User: The target is the head-tail joining protein.

Target sequence: MASRFARATARANRVFMDRLTDGTATYTPVSGPALLEVPYQLDLSHEVYDQDQVAMRVATILLPVERVPESRQGDTVALPDRTWRVQQVLEDDGQWRRVWVS

Starting nanobody: EVQLLESGGGEVQPGGSLRLSCAASGFTGGTFNMSWYRQAPGKQREWVSIIFNNGGTNYAESVKGRFTISRDNAKNTLYLQMSSLRAEDTAVYYCARMYFYLVRGKPKIINYWGQGTLVTVKP

A model of the two together, with the target as the first chain:
């Protein structure tokens, strides 16, 4: 019955991966060629805190650093329903970068 | 020296409109991230809206569709057009110059505040 446990684990991993990315996007730097089929995750209500611990809920896109080595204001992220403009890098852990978009 | 002076506050009936202004001075280079915040009596200050140096905007959910942030670079003035005002919009409104830093992969956000202007929406 190793296959039942293995099948349950595989299903959980597949569900997790589907929830990790919302699809692929075209990332276009201000200077340089467009990057095609970039995995992303959109979060329309990401919390960021200022110096006084006041929460802001802002639209963000999570991008893999491996595919998008750097992000600058003015870069665009074309999603199926709309194109977003990068305004600010919010977080970067070396593997994933979160950008504030408008 | 950066200085921010808000104006345009006052009393208004529910459903009414007001336009707030923030005169900015001491800025060089002409393009800055600017925000509006507000603080209701007895409550913590809350973020309302931002306009980025390239003109992009974001809004808090509670004001989206009712408030519009804008900037006149020739007059070096930030605006907040408020419409469909409600009693819960009663607050002192502050404009702010927002600095954003990424420190070791983590965000640090610093605001420099104006003096504030009072908006009272009558019950």
């Amino acid at each position: 019955m190793a296959s039942r446990f293995a099948r349950a684990t595989a299903r959980a991993n597949r569900v997790f991966m589907d929830r990790l990315t919302d699809g692929t996007a075209t990332y276009t730097p201000v200077s340089g060629p467009a990057l095609l089929e970039v995995p992303y995750q959109l979060d329309l209500s990401h919390e960021v805190y200022d110096q006084d611990q006041v929460a802001m809920r802002v639209a963000t896109i999570l991008l893999p650093v491996e595919r998008v080595p750097e992000s600058r204001q003015g870069d665009t992220v074309a999603l199926p329903d709309r194109t977003w403009r990068v305004q600010q890098v919010l977080e970067d852990d070396g593997q994933w970068r979160r950008v504030w978009v408008s | 020296e950066v200085q921010l002076l808000e104006s345009g506050g006052g009393e208004v009936q529910p459903g009414g409109s007001l336009r707030l202004s923030c005169a900015a001075s001491g800025f060089t280079g002409g393009t800055f991230n600017m925000s509006w915040y507000r603080q209701a009596p007895g409550k913590q200050r809350e973020w309302v809206s931002i306009i980025f140096n390239n003109g992009g905007t974001n809004y808090a959910e509670s004001v989206k569709g009712r408030f519009t942030i804008s900037r006149d670079n020739a007059k070096n003035t930030l605006y907040l057009q408020m419409s469909s005002l409600r009693a819960e919009d009663t607050a002192v409104y502050y404009c702010a110059r927002m600095y954003f830093y990424l420190v070791r992969g983590k965000p640090k956000i610093i605001n420099y505040w104006g003096q504030g202007t009072l908006v009272t929406v009558k019950p």

Reply: All structures and binding changes here are computational predictions, unconfirmed by measurement.

User: Is binding better after the nanobody mutations N58I and N111D, or not?

Reply: Not. It's predicted to be far worse. In the parent sequence, binder N58 hydrogen-bonds to target W100, and binder N111 to target D50 and Q51. Isoleucine's side chain cannot hydrogen-bond, and aspartate may repel D50, but the variant has no reliable pose to check this against.

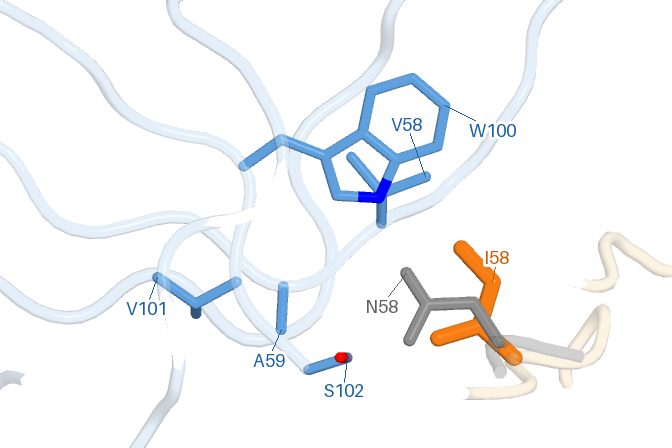
N58I near target W100, with the old side chain gray, the new one orange and target residues blue. The close-ups each come from a single predicted structure, whose polar contacts are dashed; the text follows the consensus of the predictions, so the two can differ.

User: How does N58M with M98V look for binding?

Reply: Poor; predicted binding deteriorates sharply. The mutations replace side chains that bond to target W100 and rest against target M56 and W100. The variant's placement is uncertain, and neither mutation can be blamed alone.

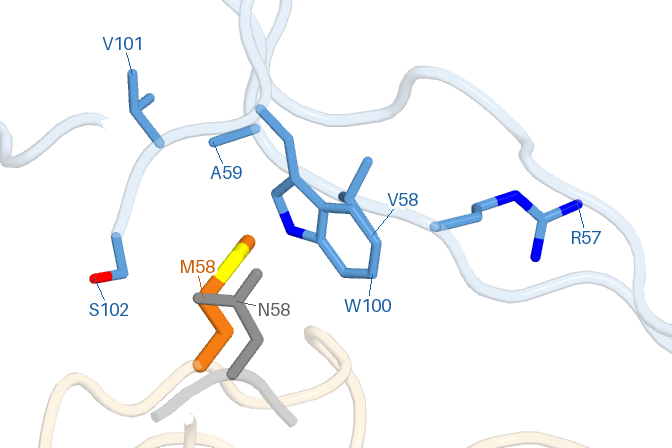
N58M near target V58, A59 and W100.

User: Is F100I likely to strengthen binding?

Reply: Yes, likely. In CDR3, phenylalanine lies against target Q88, V89 and L90. Isoleucine keeps Q88 and reaches target W100, while binder L102 gains target L90 and E91. The smaller side chain may let the loop settle closer. This becomes the parent sequence.

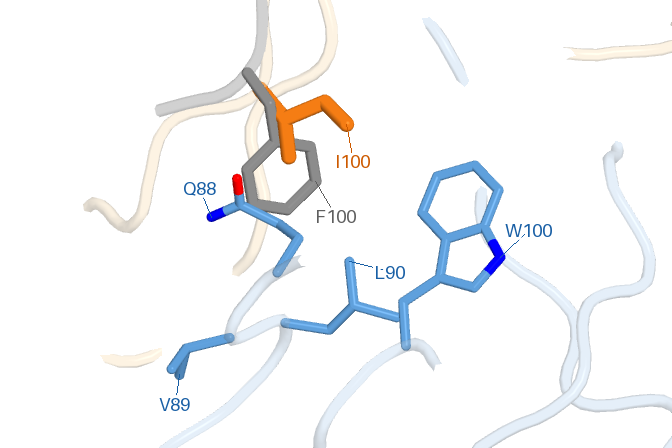
F100I with target Q88, V89, L90 and W100.

User: Does P107V bind more tightly or more loosely than the parent sequence?

Reply: Neither; it's modelled to bind about as well, so proline stays. Valine keeps this CDR3 contact with target L90 and adds a backbone hydrogen bond, while binder K106 forms a salt bridge with target E91. Lost packing by binder M98 and L102 may offset those gains.

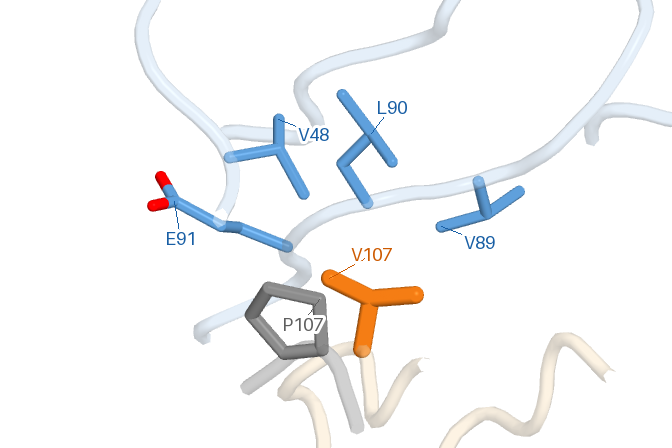
P107V beside target L90 and E91.

User: Is binding better after N54I and N58F?

Reply: Better, yes, by prediction, and both carry forward. In CDR2, I54 still touches target Q73 but loses the hydrogen bond to target Q87. Binder F58 trades a hydrogen bond for broad packing across target V58, A59, W100 and S102, a plausible but unisolated source of the gain.

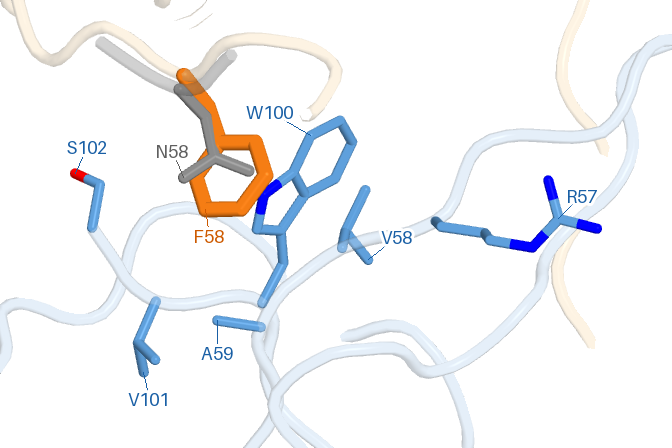
N58F with target V58, A59, W100 and S102.

User: How do I50Y and L102I look?

Reply: Poor; computed binding falls steeply. In CDR2, tyrosine extends from target W100 to M56 and V58 and hydrogen-bonds to W100. However, binder I102 keeps only target L90, and binder Y37 and G105 lose their bonds to target D50 and D92. The larger ring may displace neighbouring contacts.

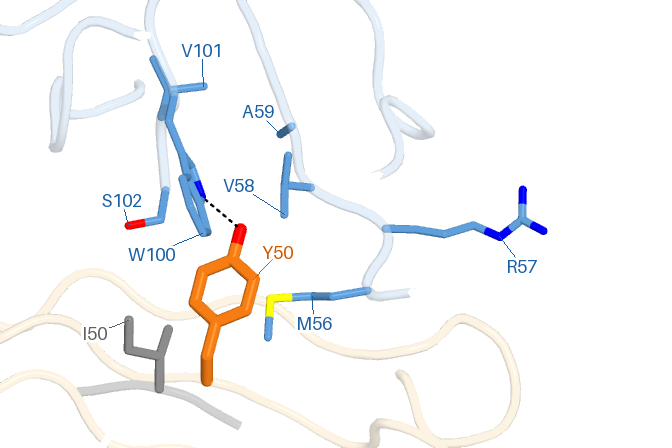
I50Y with target M56, V58 and W100.

User: Is L102F likely to strengthen binding?

Reply: No, it probably weakens it greatly. Leucine lies along target V89, L90 and E91, whereas phenylalanine only grazes target Q88 and V89. Binder G105 also loses its backbone bond to target D92, suggesting that the ring fits this strand badly.

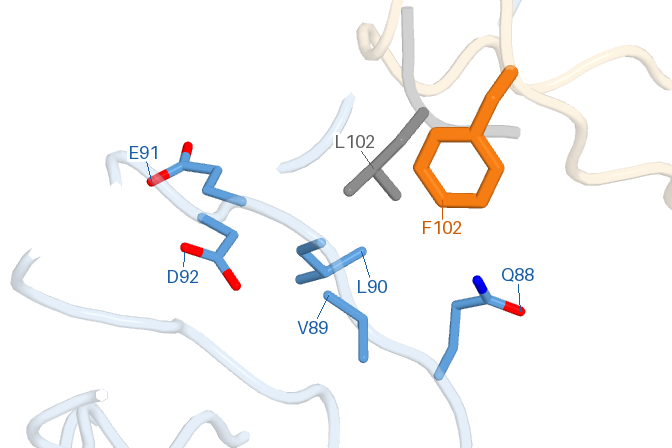
L102F along target Q88 to D92.

User: With G29L and I54N, is binding tighter or looser?

Reply: Tighter than the parent sequence, by prediction, so both are kept. Restored N54 hydrogen-bonds to target Q73 and Q87, where isoleucine only touches Q73. An amide plausibly suits these glutamines. Binder position 29, in CDR1, has no lasting target contact either way, so its contribution is unknown.

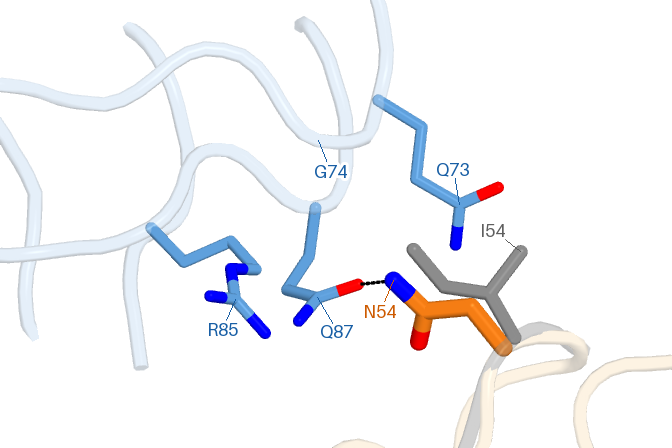
I54N near target Q73 and Q87.

User: Is binding better after F58V, or not?

Reply: Not. It's predicted to be worse. Phenylalanine spans target V58, A59, W100 and S102, but valine reaches only S102 and seems too small to cover the patch.

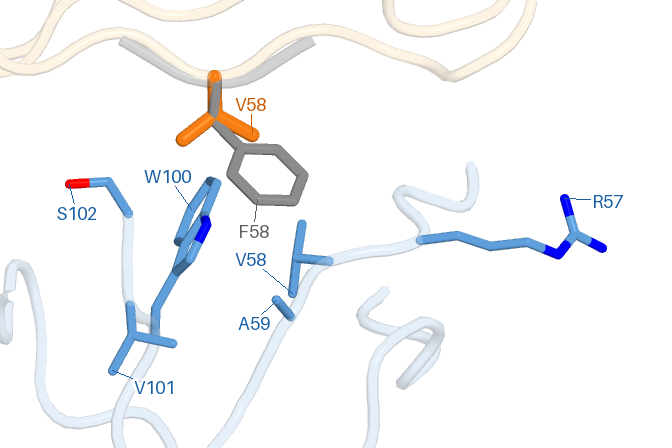
F58V with target V58, A59, W100 and S102.

User: How does I109L look for binding?

Reply: Poor; modelled binding deteriorates. This CDR3 residue keeps its contact with target D50 and backbone bond to target Q51, but swaps target V48 for M56. Binder Y37 loses its bond to D50, so the altered branching may disturb the nearby framework.

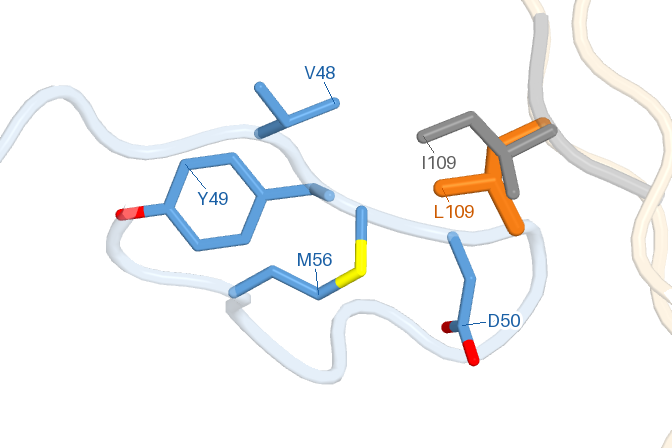
I109L with target V48, D50 and M56.

User: Is N111D alone likely to strengthen binding?

Reply: No, it probably weakens it severely. Asparagine bonds to target D50 and Q51, while aspartate holds no stable contact, plausibly because D50 is also negative. This could also account for the earlier result with N58I.

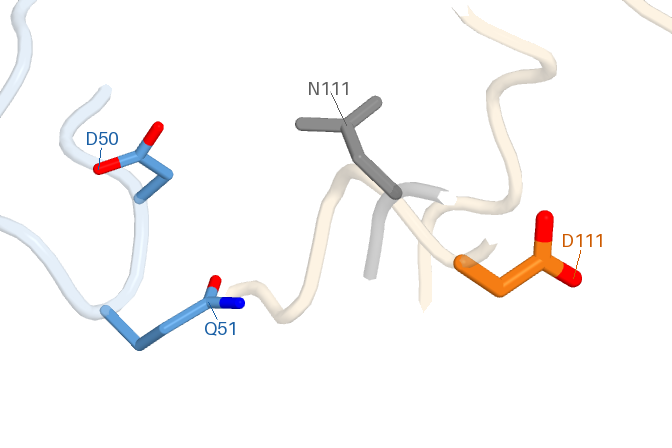
N111D beside target D50 and Q51.

User: Does the I50Y and G105M variant bind more tightly or more loosely?

Reply: Far more loosely, by prediction. Tyrosine again adds contacts around target W100 while binder Y37 loses target D50. In CDR3, methionine touches target D93 but lacks glycine's backbone bond to target D92. Tyrosine is suspect in both its variants, though neither isolates it.

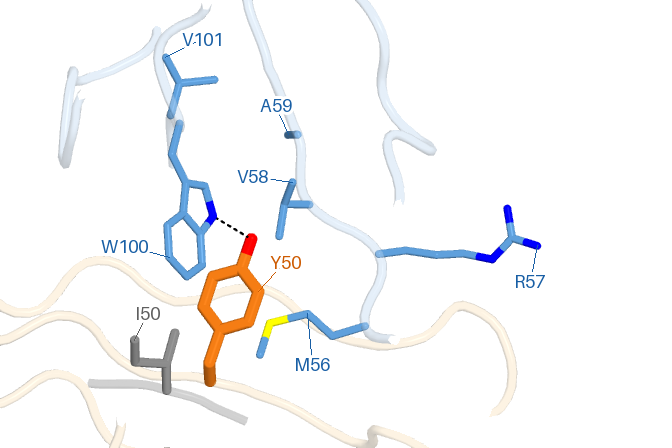
I50Y near target M56, V58 and W100.

User: Is binding better after N54D and F58D?

Reply: Not better; it's predicted to be about unchanged, and the parent sequence stays. Binder D54 keeps the bond to target Q87 but not to Q73. Binder D58 hydrogen-bonds to target W100 and the backbone of target A59, so polar bonds may compensate for the missing ring.

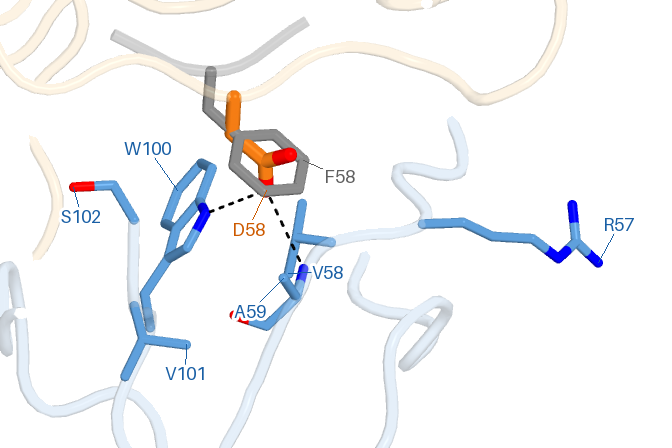
F58D with target A59 and W100.

User: How do N54Y and M98V look?

Reply: Poor; expected binding drops sharply. The mutations remove the amide bonding to target Q73 and Q87 and the methionine against target M56. No dependable pose shows what replaces them. Both variants containing M98V fare badly, but each carries another mutation.

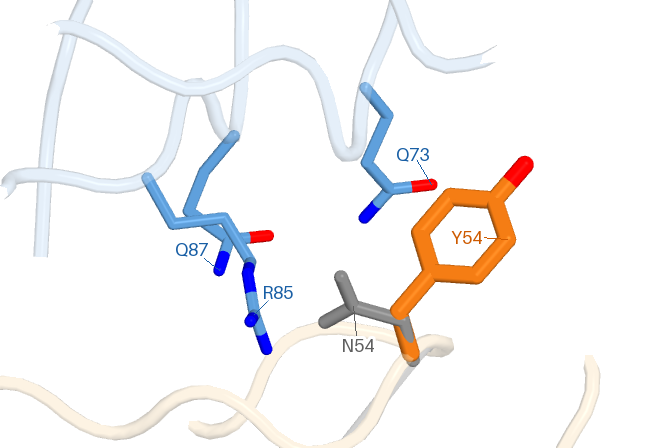
N54Y, laid onto the parent sequence's pose, near target Q73, R85 and Q87.

User: Are N53D and I110V likely to strengthen binding?

Reply: No, they probably weaken it greatly. In CDR2, D53 keeps the hydrogen bond to target Q73, while in CDR3 the shorter V110 only brushes target Q51. Binder W47 and F58 both lose target W100, hinting at a wider shift that the local contacts don't explain.

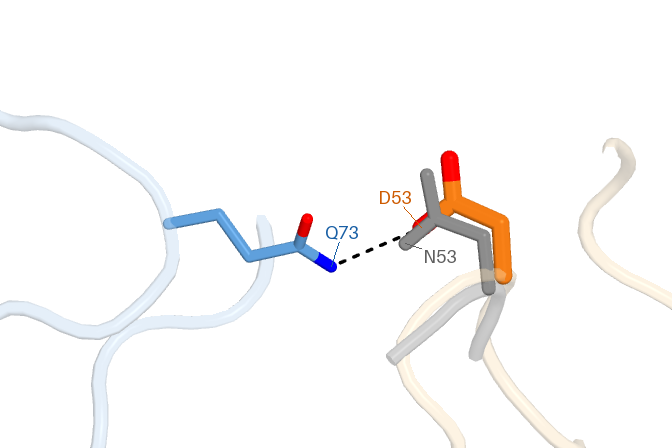
N53D beside target Q73.

User: With N53Y and G105Y, is binding tighter or looser?

Reply: Looser, by prediction. Binder Y53 touches target Q73 without the former hydrogen bond. Binder Y105 keeps the backbone bond to target D92 and adds packing there and on D93, but binder L102 loses target V89. The losses may outweigh the added contact.

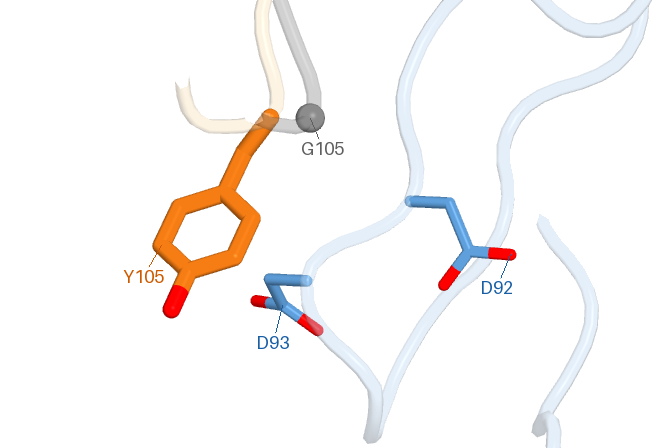
G105Y with target D92 and D93.

User: Which design is best overall, and what does this target want?

Reply: The best carries G29L, N58F and F100I, and is predicted to bind far better than the start: EVQLLESGGGEVQPGGSLRLSCAASGFTLGTFNMSWYRQAPGKQREWVSIIFNNGGTFYAESVKGRFTISRDNAKNTLYLQMSSLRAEDTAVYYCARMYIYLVRGKPKIINYWGQGTLVTVKP

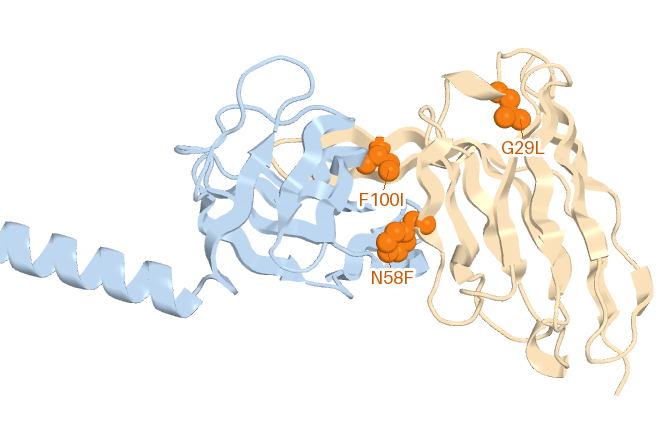
The whole complex, target pale blue and binder pale orange, with G29L, N58F and F100I as orange spheres.

The predictions favor closely fitted hydrophobic side chains over the target's strands. Binder W47, I50, F52, F58, M98 and I100 cover the surface around target M56 and W100, while binder L102 follows target V89 to E91 and binder I109 reaches target V48. Binder position 58 suits an aromatic ring, although a hydrogen-bonding aspartate is tolerated alongside N54D.

Around that core, they favor neutral hydrogen-bonding groups: binder N53 and N54 by target Q73 and Q87, and binder Y37 and N111 by target D50. The backbones of binder G105 and I109 pair with target D92 and Q51.

They disfavor negative charge at binder position 111, phenylalanine at 102, valine at 58 and leucine at 109. I50Y, M98V and the mutations at 53, 105 and 110 also warrant caution, though that evidence comes only from paired mutations.